Shaping an antibody interface against a Romboutsia DUF3343 protein

The chemical problem at this site is that nonpolar side chains and exposed backbone lie interspersed with arginines, a lysine and a few acids. A binder has to cover the greasy parts without burying a charge or a hydrogen-bonding group that has no partner. The target is a DUF3343 domain-containing protein from Romboutsia, possibly just one domain of it, and the binder is an antibody Fv.

Target sequence: MNEMYIVSFNSTHHAIRLDKLLSEASVRATTLPTPREITASCGISIRFLYDDIDKVKNTLIENSVEYKGIYKITRLENGSKKVENID

Starting Fv: VH: EVQLVESGGGLVQPGGSLRLSCAASGFTVDDDFMHWVRQAPGKGLEWVARIYADTDSTNYADSVKGRFTISADTSKNTAYLQMNSLRAEDTAVYYCARAPYFAMPAYLDYWGQGTLVTVSS VL: DIQMTQSPSSLSASVGDRVTITCRASQDLFDDLAWYQQKPGKAPKLLIYSASTLQSGVPSRFSGSGSGTDFTLTISSLQPEDFATYYCQQERMMLFTFGQGTKVEIK

The two are predicted to dock like this:
Amino acid sequence: MNEMYIVSFNSTHHAIRLDKLLSEASVRATTLPTPREITASCGISIRFLYDDIDKVKNTLIENSVEYKGIYKITRLENGSKKVENID
Amino acid sequence: EVQLVESGGGLVQPGGSLRLSCAASGFTVDDDFMHWVRQAPGKGLEWVARIYADTDSTNYADSVKGRFTISADTSKNTAYLQMNSLRAEDTAVYYCARAPYFAMPAYLDYWGQGTLVTVSS
Amino acid sequence: DIQMTQSPSSLSASVGDRVTITCRASQDLFDDLAWYQQKPGKAPKLLIYSASTLQSGVPSRFSGSGSGTDFTLTISSLQPEDFATYYCQQERMMLFTFGQGTKVEIK
């Protein structure tokens, strides 16, 4: 498993809000430290399954949750991370 | 092959300090999460702390907050647990363990063999 | 935080028996649960992650099931080398919690 999908933030408040909202909607999500490759002022990101991306996006919009971006993270063979904005 | 080797355990008096080391090989410590998990004699596993060395992000169990500090030195590929203000209830075997950064959910896939810390007068 | 309760605390069984251990969480975990085996004097060893996925090298007699708050570890045919203590584990908000453990003794 060498890829993941995250929402990153500039506000810890909004990161915690999304985590709670996804839990209430029974959407599987976990928290992790924001990768160094993403310039964000909140050190917490929310990881979700790609199959839930539309549900995650709708949750962000419907609840006015502010976020930095939605990213695909891949570990390359040399150990570095490839970061793609997929928003 | 991933390997973790703990060292630095020993006998220490209450109120004393001790620093544990966890030397890693087969991966780079800043690529994944490093953890300390302890086990008091005859008791179950108790999570202590974790670090993501790449961003220096740390978390601690309530029982050790303010007394213990987890850190890493990426040039030595080693994680550390600085234990201050030690108490008798800190007596345990201390294990170092790794959680893969990309794992969902988080789990500890490699463990060291442990180092014994005894806090006694 | 999240409480993890294992049942039973200990059990004795014969070689060849089917053994079932349960783990209950105080909150919904989806399938975010891991199981570990620890033999006396040894470090814990990961058996199962994501509730039901066997770690590489783990014998197929071990299986995991469950989701939400109720999880089960099953040993389909107990072997003498399965004498050990078993722990469940969860993680939320980067804080880890283990169950209190289940000791399995071979009769």
């Amino acid at each position: 498993m060498n890829e993941m999908y995250i929402v990153s933030f500039n506000s810890t408040h909004h990161a915690i809000r999304l985590d709670k909202l996804l839990s209430e909607a029974s959407v599987r999500a976990t928290t992790l430290p924001t990768p160094r490759e993403i310039t964000a002022s909140c050190g917490i990101s929310i990881r979700f399954l790609y199959d839930d991306i539309d549900k995650v996006k709708n949750t962000l919009i419907e609840n006015s949750v502010e976020y930095k971006g939605i990213y695909k993270i891949t570990r390359l063979e040399n150990g570095s991370k490839k970061v793609e904005n997929i928003d | 092959e991933v390997q973790l080797v703990e060292s630095g355990g020993g006998l220490v008096q209450p109120g004393g300090s001790l620093r544990l080391s966890c030397a890693a090989s087969g991966f780079t410590v800043d690529d994944d999460f490093m953890h300390w998990v302890r086990q008091a004699p005859g008791k179950g596993l108790e999570w202590v702390a974790r670090i993501y060395a790449d961003t220096d992000s740390t978390n601690y169990a309530d029982s050790v907050k303010g007394r213990f500090t987890i850190s890493a030195d990426t040039s030595k590929n080693t994680a550390y647990l600085q234990m201050n203000s030690l108490r008798a209830e800190d007596t345990a075997v201390y294990y170092c363990a790794r959680a893969p950064y990309f794992a969902m959910p988080a789990y500890l896939d490699y463990w060291g063999q442990g180092t014994l810390v005894t806090v006694s007068s | 935080d999240i409480q993890m309760t294992q049942s039973p605390s200990s059990l004795s069984a014969s070689v060849g028996d089917r053994v079932t251990i349960t783990c209950r969480a105080s909150q919904d975990l989806f399938d975010d649960l891991a199981w570990y085996q620890q033999k006396p004097g040894k470090a814990p060893k990961l058996l199962i992650y994501s509730a039901s996925t066997l770690q590489s090298g783990v014998p197929s007699r071990f299986s995991g099931s469950g989701s939400g708050t109720d999880f089960t570890l099953t040993i389909s045919s107990l072997q003498p080398e399965d004498f050990a203590t078993y722990y469940c584990q969860q993680e939320r908000m980067m804080l880890f919690t283990f169950g209190q453990g289940t000791k399995v003794e071979i009769k």

The structures are computed, and the effect of each sequence change is inferred from those predictions, with nothing measured. Numbering runs sequentially along each chain. Binder residues carry VH or VL, and residues without a chain label are the target's. Each design is made from, and compared with, the best so far, which I call the template.

At the outset, CDR-H3 lies across the target's strands, with VH Tyr101 against Met4 and Leu32, VH Phe102 reaching Ile73, and VH Met104 over Thr30 and Leu49. CDR-H1 and CDR-H2 face Pro33, Arg36, Arg75 and Lys81. CDR-L1 meets Arg28, and CDR-L3 runs along Thr31 to Pro33.

The first design combines VH Asp32 to Glu, VH Asp54 to Glu, VH Phe102 to Leu and VL Phe30 to Tyr, and computed binding goes down. The leucine keeps Asn2, Met4 and a backbone hydrogen bond to Arg47, but loses Glu3 and the stretch from Ile73 to Arg75. VH Glu54 moves its salt bridge from Arg36 to Lys81, and VL Tyr30 adds Ser23. The smaller footprint of leucine is a plausible cause, though it is not isolated.

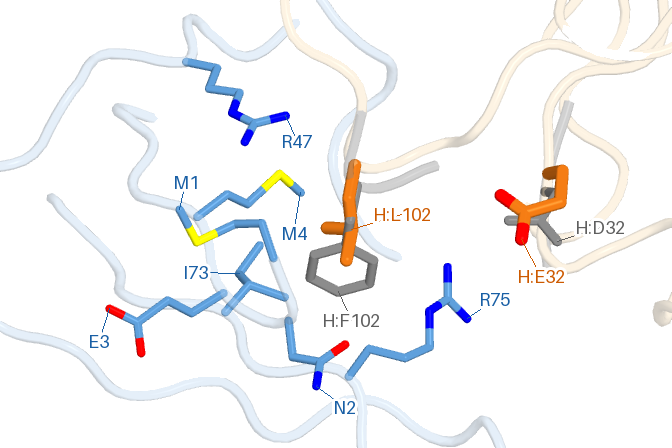
VH Phe102 to Leu and VH Asp32 to Glu near Met4, Ile73 and Arg75, with old side chains gray, new ones orange and target residues blue. Dashes in these pictures mark polar contacts in a single prediction; some don't hold up in repeat predictions, and the text doesn't count them.

With VH Arg50 to Lys, VH Phe102 to Asp, VL Ser50 to Gln and VL Met94 to Ile, the modelled interaction gets much weaker. The aspartate only grazes Arg47, giving up everything the ring covered, and CDR-H2 lets go of Arg36. A short, charged side chain seems poorly suited to Met4 and Ile73, and new contacts from VL Gln50 and VL Ile94 do not compensate.

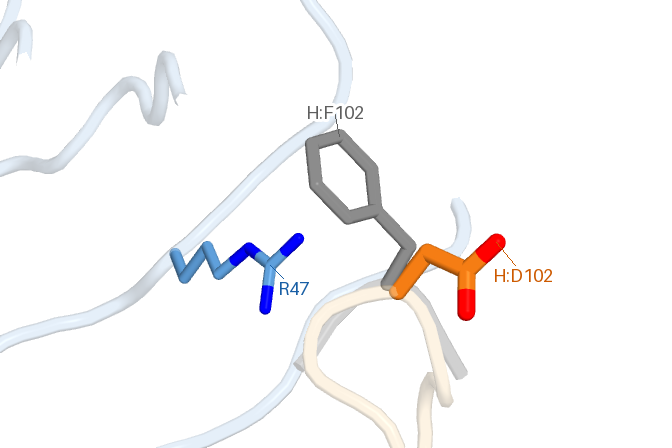
VH Phe102 to Asp beside Arg47, with the old binder laid onto the new pose.

Pairing VH Thr55 to Val with VL Met93 to Glu leaves computed binding essentially unchanged, and the template stays. Valine, similar in shape to threonine, still rests against Arg36, so the hydroxyl appears dispensable. The glutamate leaves Thr31 and sits near the like charge of Asp19, with no evident net cost.

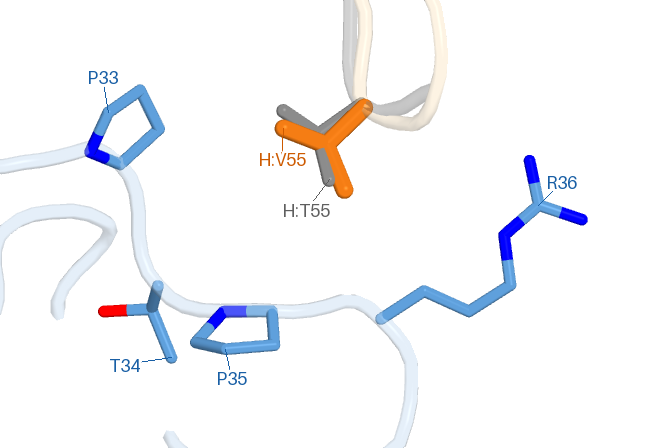
VH Thr55 to Val beside the target's Pro33 to Arg36 segment.

VH Tyr52 to Trp together with VH Tyr101 to Glu is predicted to destabilize the complex severely. The glutamate forms salt bridges with Arg75 and Lys81, but loses Leu32 and the hydrogen bond to the Pro33 backbone. Tryptophan keeps Pro33 while dropping the hydrogen bond to Lys81. Exposed ion pairs, which compete with water, probably repay less than the fitted tyrosines provide.

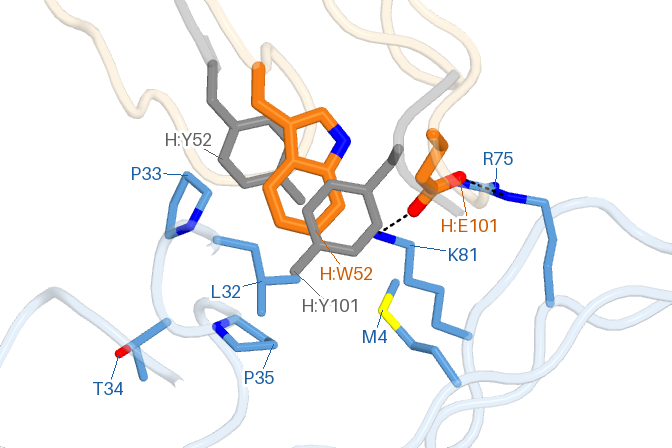
VH Tyr101 to Glu and VH Tyr52 to Trp among Met4, Leu32, Pro33, Arg75 and Lys81.

Rewriting CDR-H3 with VH Tyr101 to Ile, VH Ala103 to Phe, VH Met104 to Tyr and VH Pro105 to Leu has a strongly negative predicted effect. Isoleucine retains Met4 and Leu32 but cannot hydrogen bond through its side chain. VH Tyr104 touches only Arg28, where methionine also covered Ala29, Thr30, Arg47 and Leu49. Adding bulk while removing a proline may reseat the whole loop.

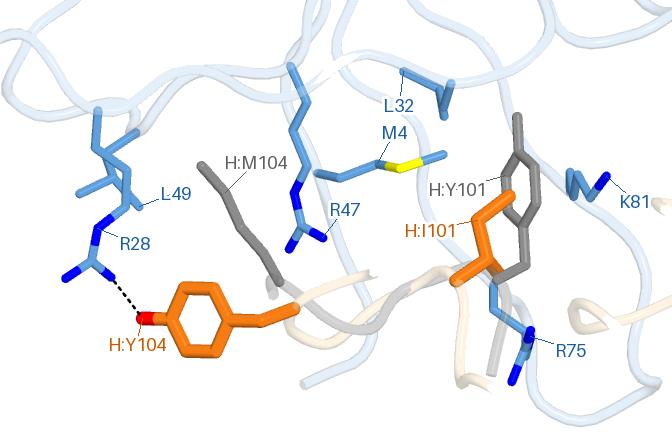
VH Tyr101 to Ile and VH Met104 to Tyr with Met4, Arg28, Leu32, Arg47 and Leu49.

The next design carries VH Tyr52 to Val, VH Phe102 to Tyr, VH Met104 to Tyr and VL Phe30 to Trp, and it underperforms by a wide margin in silico. The valine loses touch with the target, while the tryptophan keeps the old contacts. VH Tyr102 merely brushes Arg75 and Lys81, and VH Tyr104 lands on Met4 and Leu32. CDR-H3 has evidently shifted, so this says little about either tyrosine in the original pose.

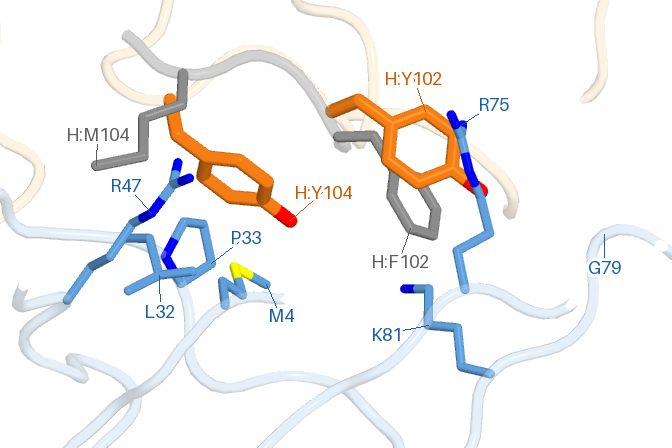
VH Met104 to Tyr and VH Phe102 to Tyr near Met4, Leu32, Arg75 and Lys81, with the old binder laid onto the new pose.

When VH Tyr52 to Val comes with VH Tyr101 to Asp, VH Phe102 to Lys and VL Phe30 to Glu, computed binding drops steeply. The Fv cannot be placed reliably, so there are no new contacts to interpret. All these substitutions remove interface rings, and the lysine would put positive charge near Arg47 and Arg75.

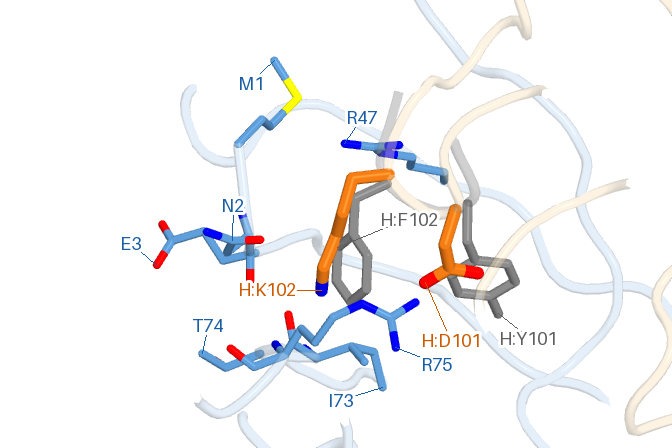
VH Phe102 to Lys and VH Tyr101 to Asp near Arg47, Ile73 and Arg75, with the variant laid onto the earlier design's pose.

VH Asp54 to Leu, VH Tyr101 to Phe, VH Pro105 to Lys and VL Phe30 to Ser make the modelled interaction far weaker. Phenylalanine keeps Met4 and Leu32 but lacks the hydroxyl to bond with Pro33, and leucine cannot pair with the charge of Arg36. Around Arg28, the serine loses contact, the lysine brings a like charge, and the salt bridge from VL Asp32 disappears. Any of these could contribute.

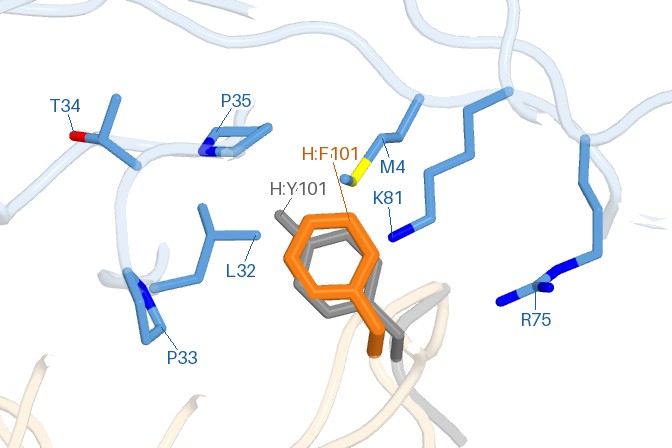
VH Tyr101 to Phe among Met4, Leu32, Pro33 and Lys81.

For VH Arg50 to Asn, VH Tyr52 to Asp, VH Asp54 to Ile and VL Ser50 to Arg, the predicted effect is sharply negative. VH Asp52 still touches Pro33 but makes no bond to Lys81, and the isoleucine stays against Arg36 without a salt bridge. VL Arg50 approaches Arg28, where repulsion is likely.

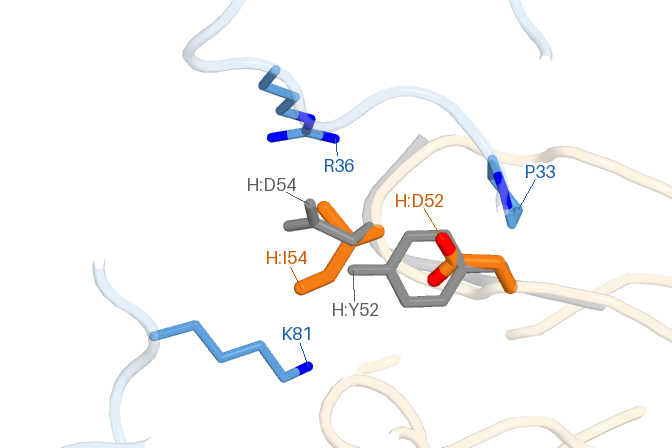
VH Asp54 to Ile and VH Tyr52 to Asp with Pro33, Arg36 and Lys81.

A design with VH Asp54 to Tyr and VL Phe30 to Tyr falls far short of the template in silico. VH Tyr54 hydrogen bonds to Glu37 but gives up the Arg36 salt bridge, and VH Asp31 loses its own to Arg75. VL Tyr30 slips off Val27. Pairing with Arg36 may matter more than escaping the charge of Glu37, although these modest changes hardly explain so large a fall.

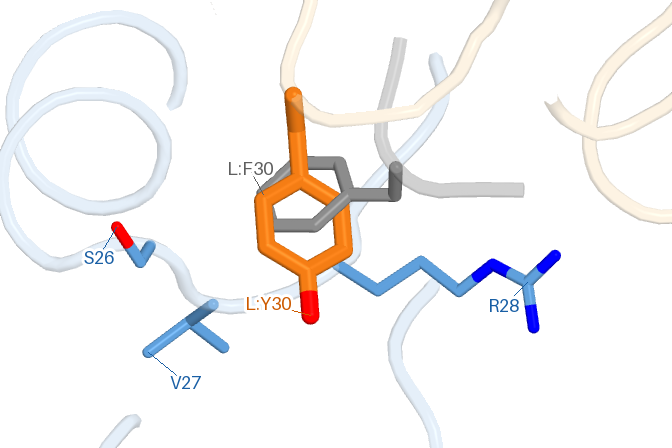
VL Phe30 to Tyr against Ser26, Val27 and Arg28.

VH Ser57 to Tyr with VL Arg92 to Lys is predicted to stabilize the complex. Serine touches only Pro33, whereas the tyrosine extends over Gly43 and Ile44 too, and VH Phe102 picks up Lys81. Glycine leaves room for a flat ring, and isoleucine offers it a nonpolar neighbour. Neither residue at VL position 92 makes a lasting contact, so the tyrosine is the likelier source of the gain. Both substitutions enter the template.

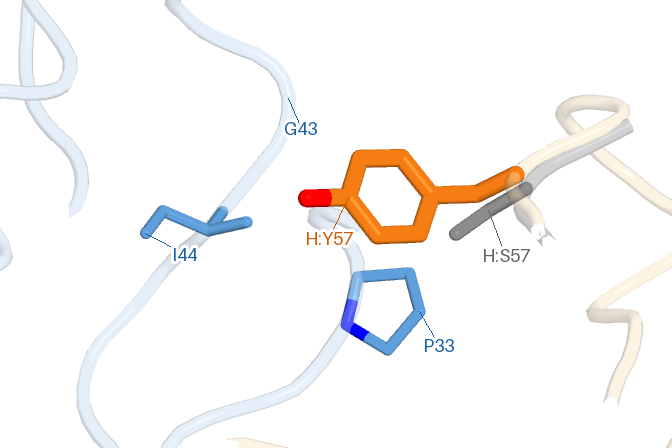
VH Ser57 to Tyr with Pro33, Gly43 and Ile44.

On this template, VH Phe102 to Gln, VH Ala103 to Glu, VL Asp31 to Tyr and VL Met94 to Phe send computed binding sharply down. Glutamine keeps only the backbone bond to Arg47, while the glutamate loses the one alanine makes and forms no salt bridge instead. VL Tyr31 still engages Arg28 and VL Phe94 preserves the methionine's contacts, which points toward CDR-H3 as the trouble.

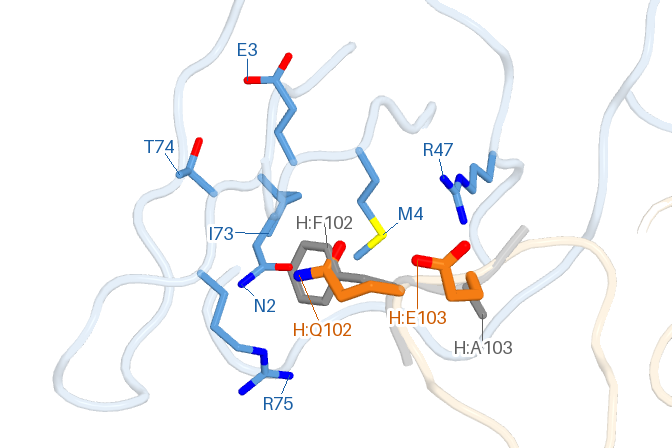
VH Phe102 to Gln and VH Ala103 to Glu near Met4, Arg47, Ile73 and Arg75.

Combining VH Phe33 to Gly with VL Asp31 to Leu greatly weakens the modelled interaction. The first removes a ring from Pro33, the second a salt bridge from Arg28. The links from VH Tyr52 to Lys81 and VH Asp54 to Arg36 also go, suggesting that the phenylalanine helps position CDR-H2.

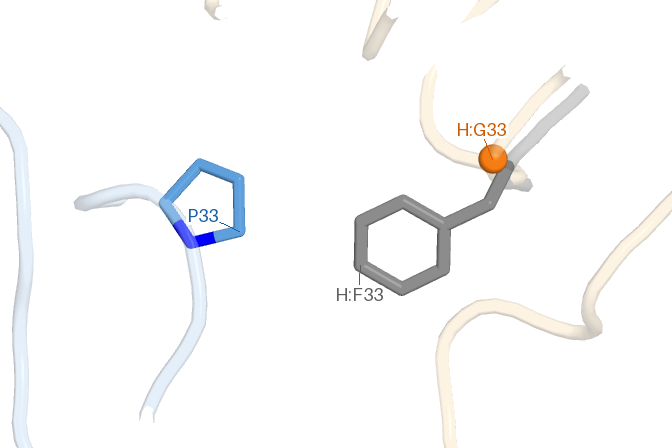
VH Phe33 to Gly next to Pro33.

VH Asp32 to Glu, VH Phe102 to Gln, VH Ala103 to Leu and VH Pro105 to Ala are predicted to destabilize the complex heavily. No trustworthy binding geometry emerges. Losing the ring, enlarging the residue beside Arg47 and loosening the loop are all possible causes.

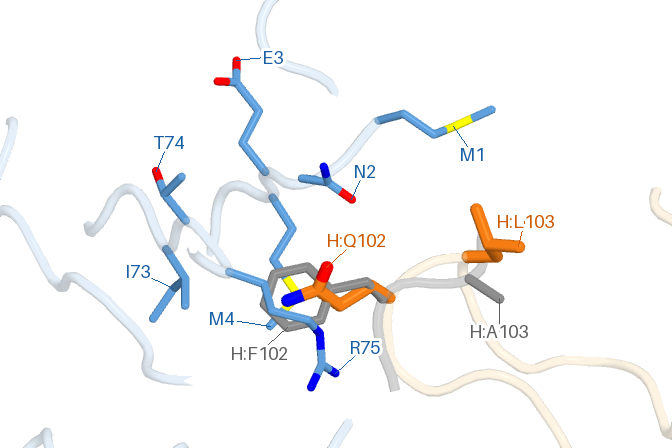
VH Phe102 to Gln and VH Ala103 to Leu near Met1, Met4, Ile73 and Arg75.

With VH Tyr57 to Met, VH Tyr101 to Val, VL Asp32 to Glu and VL Met94 to Ser, the design greatly underperforms in silico. Its placement is again too uncertain to read. In the template, both tyrosines and the methionine converge on Pro33, so replacing them together presumably strips much of its cover.

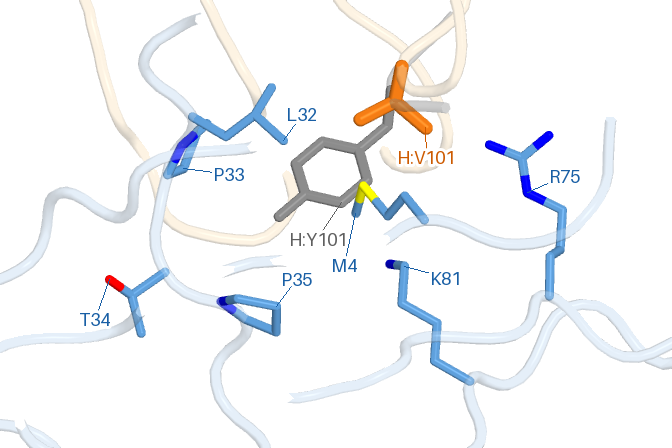
VH Tyr101 to Val among Met4, Leu32, Pro33 and Lys81.

The predicted effect of VH Tyr57 to Leu, VH Phe102 to Met, VL Met93 to Leu and VL Met94 to Thr is strongly negative. VH Leu57 no longer reaches Gly43 or Ile44. VH Met102 holds Met4, Ile73 and Arg75 but loses the rest of the ring's packing, and both CDR-L3 positions nearly disengage. Hydrophobicity alone seems insufficient without the right reach and shape.

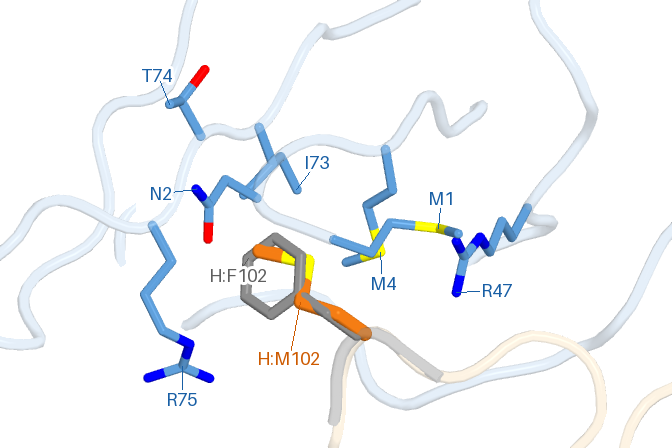
VH Phe102 to Met with Met4, Arg47, Ile73 and Arg75.

Making VH Asp31 to Glu and VH Tyr52 to Leu lowers computed binding. The glutamate keeps a backbone bond to Arg75 but no salt bridge, and the leucine keeps Pro33 but cannot bond to Lys81. VH Asp54 also releases Arg36 and VH Tyr101 loses its bond to Pro33, suggesting that these polar contacts depend on one another.

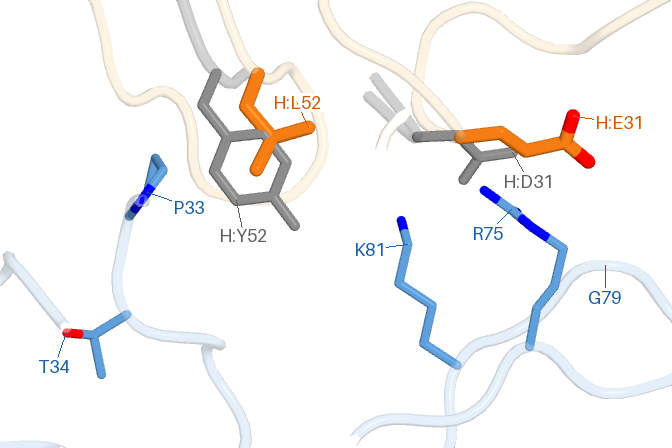
VH Asp31 to Glu and VH Tyr52 to Leu near Pro33, Arg75 and Lys81.

With VH Pro100 to Ala, VH Met104 to Tyr, VH Ala106 to Leu and VL Asp31 to Ser, the modelled interaction gets stronger. The tyrosine covers Arg28, Thr30, Arg47 and Leu49, trades Ala29 for Met1, and makes a backbone hydrogen bond to Arg28. VL Glu91 gains a hydrogen bond to Thr30, and the salt bridge from VL Asp31 proves expendable. The same tyrosine appears in two much weaker designs, but here VH Tyr101 to VH Ala103 remain intact, which may let it seat properly. VH Ala100 and VH Leu106 stay clear of the target yet could reshape the loop, so the credit cannot be divided. All four substitutions are kept.

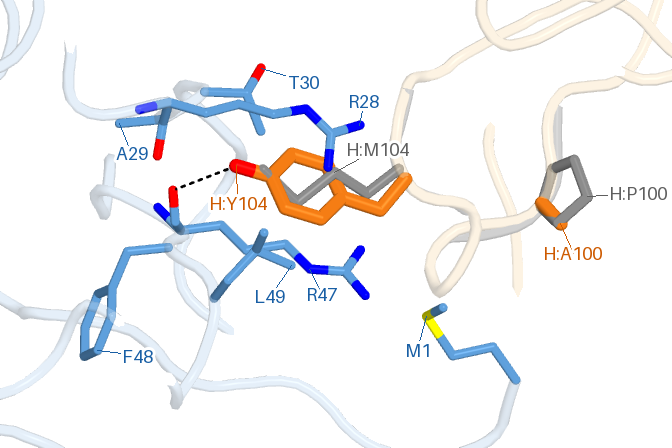
VH Met104 to Tyr and VH Pro100 to Ala with Met1, Arg28, Thr30, Arg47 and Leu49.

This last design is the best overall, with a confidently modelled interface and better predicted binding than the start. It carries forward VH Tyr57, Ala100, Tyr104 and Leu106, and VL Ser31 and Lys92.

Final Fv: VH: EVQLVESGGGLVQPGGSLRLSCAASGFTVDDDFMHWVRQAPGKGLEWVARIYADTDYTNYADSVKGRFTISADTSKNTAYLQMNSLRAEDTAVYYCARAAYFAYPLYLDYWGQGTLVTVSS VL: DIQMTQSPSSLSASVGDRVTITCRASQDLFSDLAWYQQKPGKAPKLLIYSASTLQSGVPSRFSGSGSGTDFTLTISSLQPEDFATYYCQQEKMMLFTFGQGTKVEIK

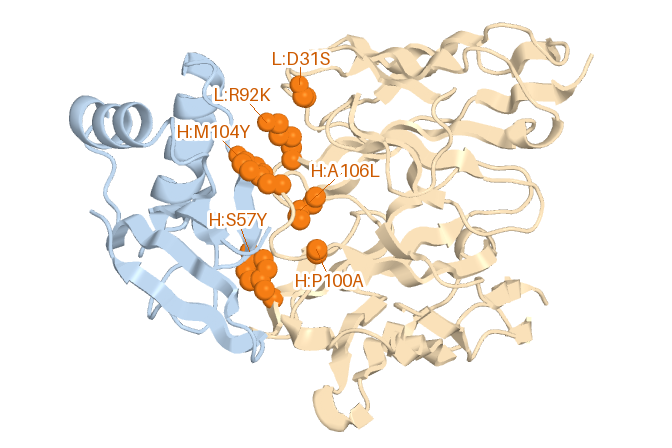
The final complex, with the target pale blue, the binder pale orange and side chains that differ from the start as orange spheres.

The predictions favor an aromatic CDR-H3, with VH Phe102 spanning Met4 and Ile73, VH Tyr101 covering Leu32 and bonding to the Pro33 backbone, and a small VH Ala103 whose backbone meets Arg47. VH position 104 takes methionine or, in a suitable loop, tyrosine over Thr30 and Leu49. Around Pro33 they favor VH Phe33, VH Tyr52 with its bond to Lys81, VH Tyr57 reaching Ile44, and the long VL Met94. At the edges, they favor VL Phe30 along Ser26 to Arg28, and the acids VH Asp54 and VL Asp32 facing Arg36 and Arg28.

They disfavor trading the central rings for charged or smaller side chains, removing the acid opposite Arg36, and adding positive charge near Arg28. Since every design changes several residues at once, these preferences are inferences from recurring patterns. Overall, the predictions favor keeping the fitted core and extending its nonpolar coverage.